# Fitting a nanobody to a greasy patch among arginines

How do you cover an oily patch of protein when charged side chains crowd its edges? Burying hydrocarbon is rewarding, but burying a polar group without a partner is costly. This site poses that problem with a tryptophan, a proline and a valine near several arginines.

The target is an HPF/RaiA family ribosome-associated protein from Aromatoleum: MEVLVEAPRRTASRLSKAIHARLRFALRRLGWLVPRAVVRLSEVERDAGDAGKRCEVRLNVVGTGDVVVAATSRDWLQSIDDALRSAARRLERKYRRVYAG

The binder starts as this nanobody: EVQLVESGGGLVQAGGSLRLSCVASGITIEYSANAWYRQPPGNERDWVATIRGSIRAYADSVKGRFTVSRDNAKNTLYLQMNSLEPEDTATYYCWDNDADIWGQGTLVTVSS

Numbering runs sequentially along each chain, without an antibody scheme. All structures and effects here are computed predictions of the interface, not measurements.

Initially, the binder's A33, T50, R52, W95 and N97 surround target W32, while its framework residues Y37 and W47 meet target P35. Each variant is built on and compared with the baseline, the best design so far.

## 1. I55V/N97L

This pair is expected to reduce affinity sharply. Binder I55 in CDR2 rested against target Y99, and N97 in CDR3 against target W32. With the first shortened and the second made nonpolar, no reliable complex emerges, and neither swap can be singled out.

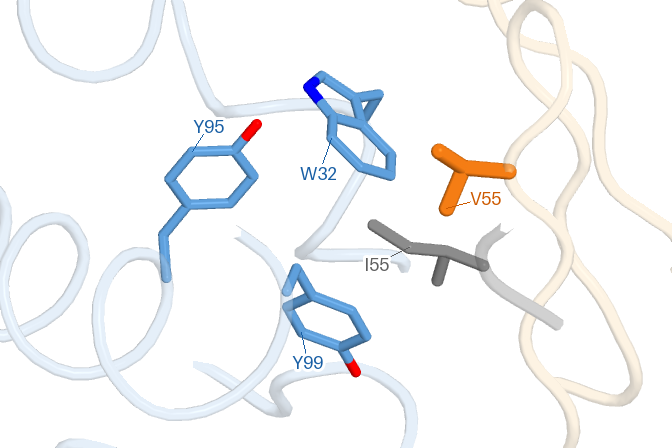
I55V near target W32, Y95 and Y99, with the old side chain gray, the new one orange and target residues blue. Here and below, any dashes link polar atoms that lie close in one sampled model; the text follows the consensus of the predictions, so the two can differ.

## 2. W95H

W95H is predicted to be harmless, with no real gain. The CDR3 tryptophan lay against target W32, whereas the smaller histidine only grazes target M1. Binder I55 leaves target Y99, but binder Y37 and R45 gain hydrogen bonds to target P35 and R36, perhaps compensating. The baseline stays.

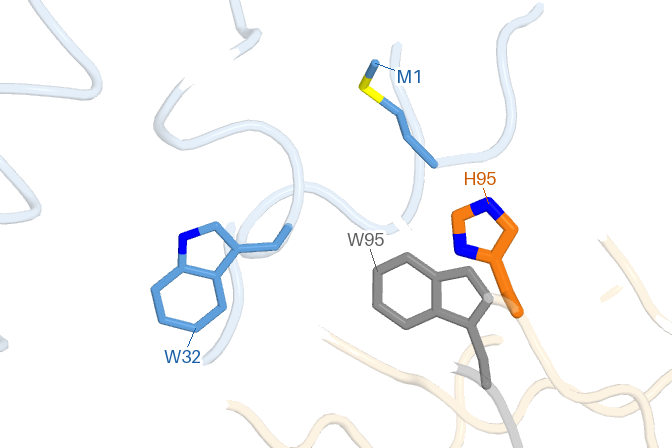
W95H beside target M1 and W32.

## 3. A57N/N97V

The calculation strongly disfavors this combination. Binder A57 in CDR2 touched target V62, and N97 touched target W32. An amide may suit the valine poorly, or a branched side chain may fit badly at 97, but without a trustworthy pose both remain guesses.

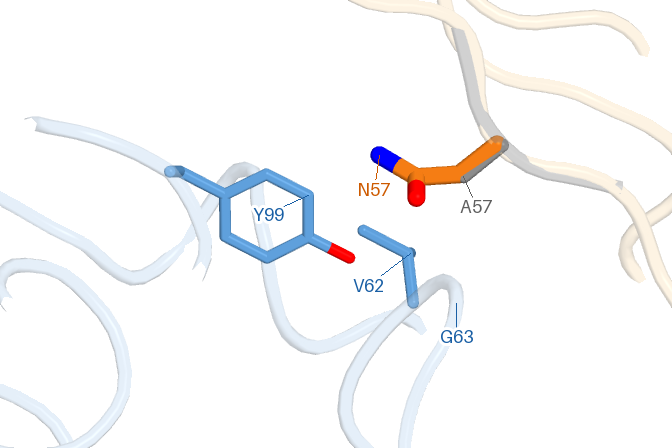
A57N, laid onto the earlier design's pose, near target V62, G63 and Y99.

## 4. A33V

A33V is predicted to impair binding severely. This CDR1 alanine sits against target W32, and with valine the model finds no convincing arrangement. The likely reading is that two extra methyl groups do not fit beside the indole.

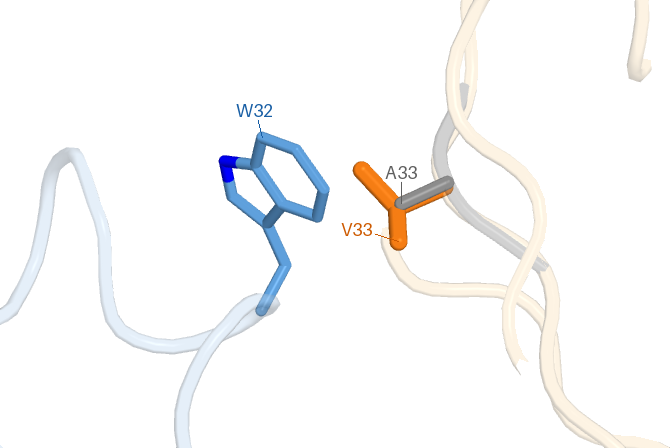
A33V, laid onto the earlier design's pose, beside target W32.

## 5. A57L/N97F

Together these swaps are expected to enhance affinity greatly. Binder L57 keeps the contact with target V62, while F97 extends beyond target W32 to R28 and G31. Glycine has no side chain, so it plausibly lets a flat ring lie close to the helix.

The pose shifts too. Binder Y37 now hydrogen-bonds to the backbone of target M1 and P35, and the backbone of binder R45 to target R36. Binder T50 and W95 ease away from target W32, and I55 from target Y99. The credit belongs to the pair, which becomes the baseline.

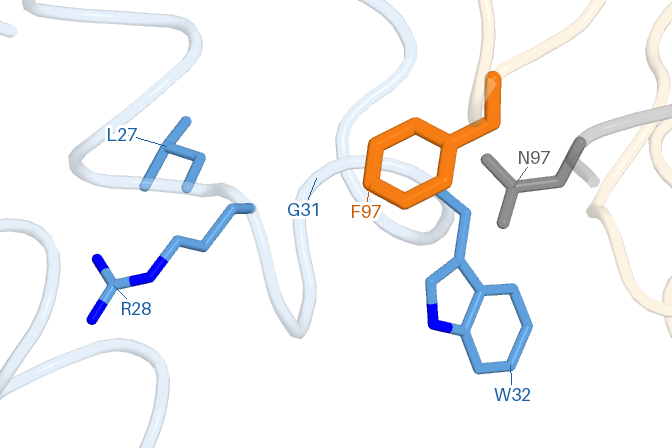
N97F among target L27, R28, G31 and W32.

## 6. F97R/D100E

These CDR3 swaps are expected to hurt badly. Binder F97 covered target R28, G31 and W32, and D100 formed a salt bridge with target R24. No dependable pose remains. Arginine brings positive charge to an already positive helix and glutamate lengthens the acid's reach, so either could be responsible.

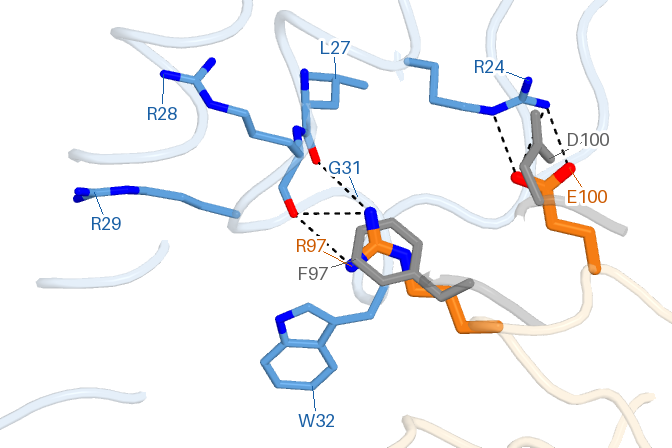
F97R/D100E near target R24, R28, G31 and W32.

## 7. R52Y/W95L

This variant is predicted to be very harmful. Binder R52 in CDR2 lay against target W32, and W95 now against target M1. The swaps remove a charge from one contact and an aromatic ring from the other, and the uncertain structure cannot say which matters.

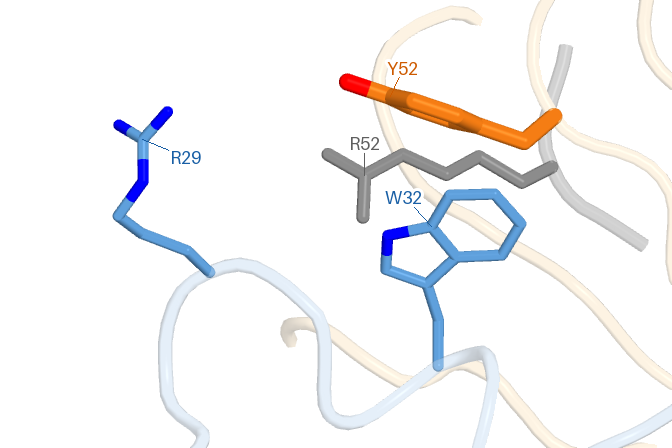
R52Y near target R29 and W32.

## 8. T50L/F97L

The two leucines are heavily disfavored by the calculation. Binder T50 in CDR2 only brushed target W32, while F97 spread across target R28, G31 and W32. The complex can no longer be placed with confidence. Crowding at 50 and loss of the flat ring at 97 are both plausible causes.

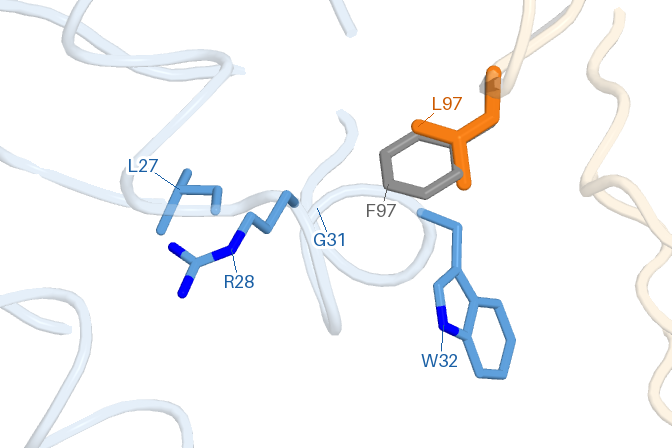
F97L, laid onto the earlier design's pose, near target R28, G31 and W32.

## 9. F97Y

F97Y is expected to reduce affinity. Tyrosine keeps target G31 and W32 but loses R28. Binder W47, T50 and L57 pick up contacts, yet the hydrogen bonds from binder Y37 and R45 disappear. Accommodating the hydroxyl may nudge the whole nanobody out of position.

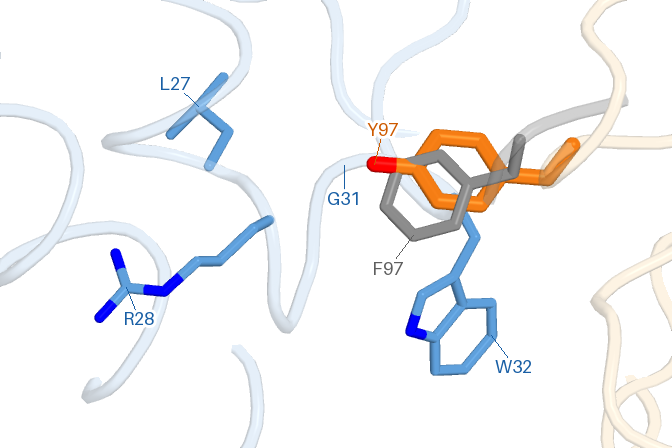
F97Y among target L27, R28, G31 and W32.

## 10. R52L

A large loss of affinity is predicted for R52L. The binder's arginine lay against target W32, and leucine yields no credible complex. Arginine's long chain and flat, positive tip can pair well with an indole, which may be why hydrophobicity alone falls short.

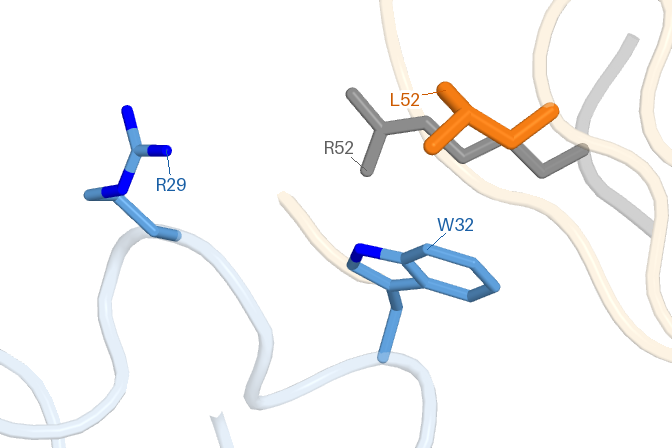
R52L near target R29 and W32.

## 11. W95F

W95F is predicted to improve binding. The smaller ring still meets target M1, while binder F97 now reaches M1 as well and L57 reaches target W32. Binder Y37 loses its hydrogen bond to target M1. Trimming the ring may let its neighbors settle closer, and F95 joins the baseline.

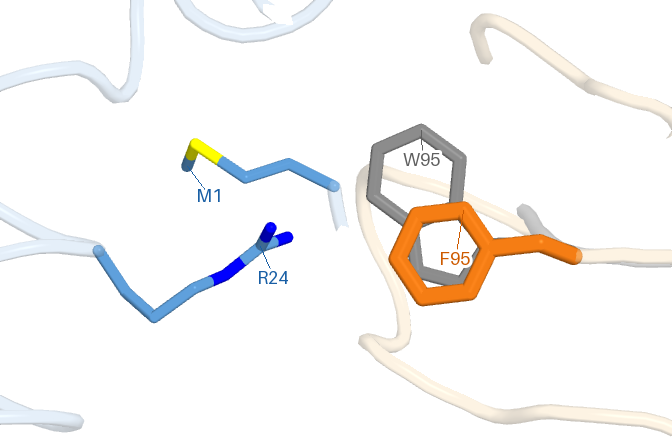
W95F beside target M1 and R24.

## 12. L57F

The calculation is indifferent to L57F. Leucine touched target W32 and V62, and phenylalanine adds L33 and Y99, but binder F97 loses target R28. The broader contact may be offset by that loss, and the baseline keeps leucine.

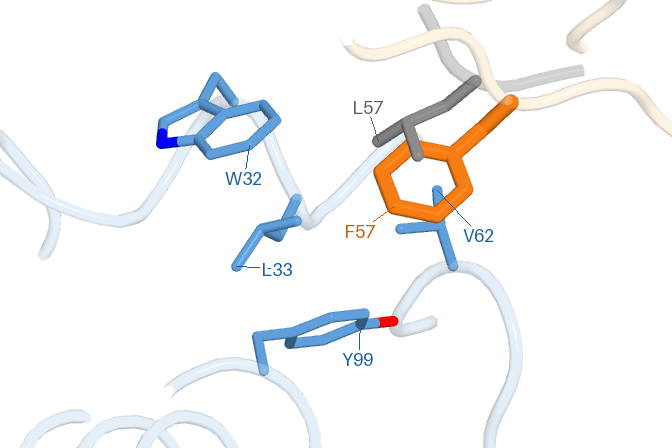
L57F among target W32, L33, V62 and Y99.

## 13. F95H

F95H is expected to leave affinity about where it was. Histidine trades packing against target M1 for a hydrogen bond to its backbone. Binder Y37 regains its own bond there, while L57 slips off target W32. Polar gains seem to balance nonpolar losses, and F95 stays.

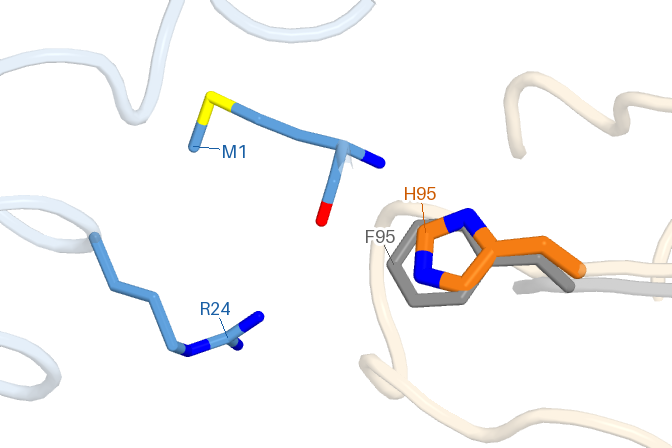
F95H beside target M1 and R24.

## 14. F97W

F97W is expected to help. Like phenylalanine in this baseline, tryptophan contacts target M1, R24, G31 and W32 and hydrogen-bonds to R24 through its backbone, though it gives up R28. Binder Y37 recovers its bond to target M1, and T50 touches target W32 as L57 leaves it. The wider ring may fill the space better, although the contacts alone don't settle this. W97 enters the baseline.

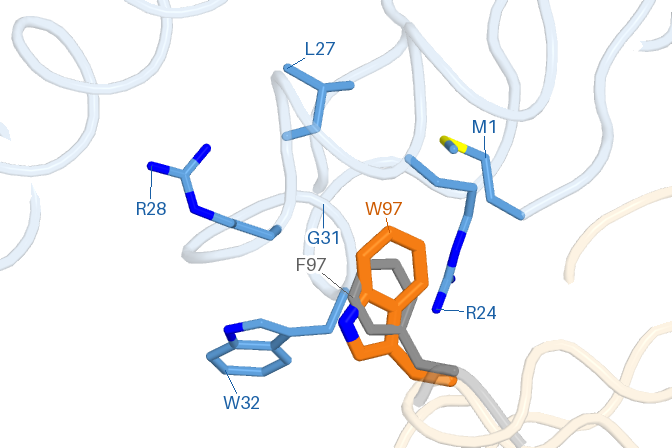
F97W among target M1, R24, R28, G31 and W32.

## 15. L57H

This swap is predicted to make little difference. Histidine retains leucine's contact with target V62 and adds Y99. Position 57 apparently accepts a polar ring as well as a greasy one, but the baseline is unchanged.

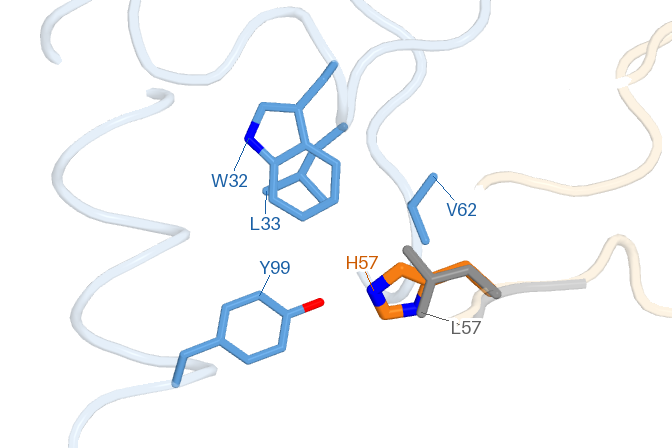
L57H near target W32, L33, V62 and Y99.

## 16. W97L/D100E

The pair is predicted to impair binding drastically. Binder W97 spanned target M1, R24, G31 and W32, while D100 hydrogen-bonded to target H20 and paired with R24. No reliable pose survives. Losing the ring or lengthening the acid could each disrupt this cluster.

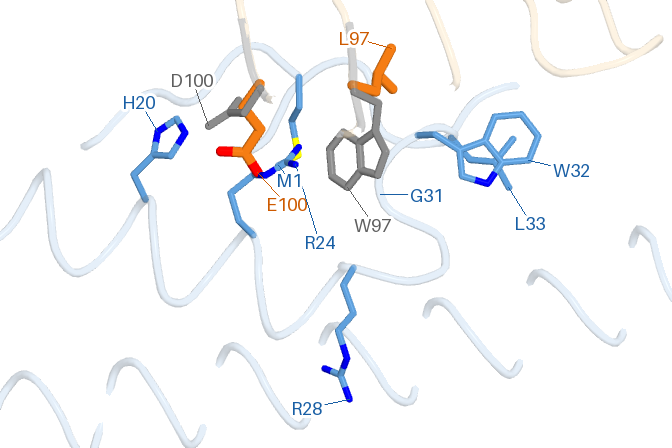
W97L/D100E, laid onto the earlier design's pose, near target H20, R24, G31 and W32.

## What this target wants

The best design carries A57L/W95F/N97W. It has a confidently modelled interface and is predicted to bind far better than the start: EVQLVESGGGLVQAGGSLRLSCVASGITIEYSANAWYRQPPGNERDWVATIRGSIRLYADSVKGRFTVSRDNAKNTLYLQMNSLEPEDTATYYCFDWDADIWGQGTLVTVSS

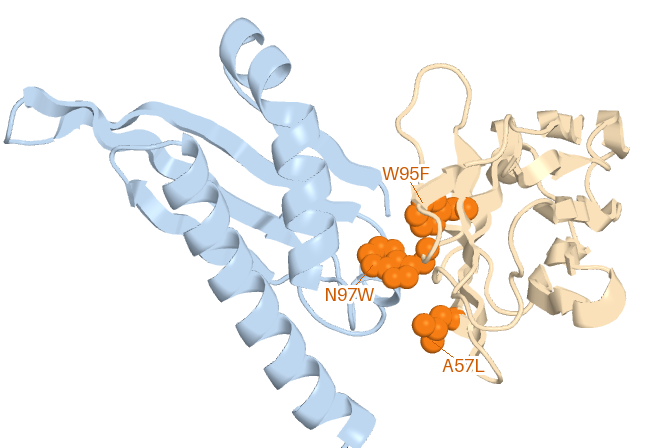
The final complex, with the target pale blue, the binder pale orange and side chains that differ from the start as orange spheres.

The predictions favor a large aromatic at binder position 97, lying across target M1, R24, G31 and W32. Tryptophan does best, then phenylalanine, then tyrosine. At 95, beside target M1, they favor phenylalanine over tryptophan, with histidine a comparable option. Position 57, against target V62, accepts leucine, phenylalanine or histidine.

They also favor keeping a small A33 and a long, charged R52 against target W32. In the final model, binder D100 engages target H20 and R24, and the framework supplies much of the rest. Binder Y37 hydrogen-bonds to the backbone of target M1 and P35, W47 covers target P35 and V62, and E44 and R45 form salt bridges with target R36 and E2, respectively.

The clearest swaps to avoid are A33V and R52L. Leucine, valine or arginine at 97 and glutamate at 100 also look risky, though each appears only alongside another swap.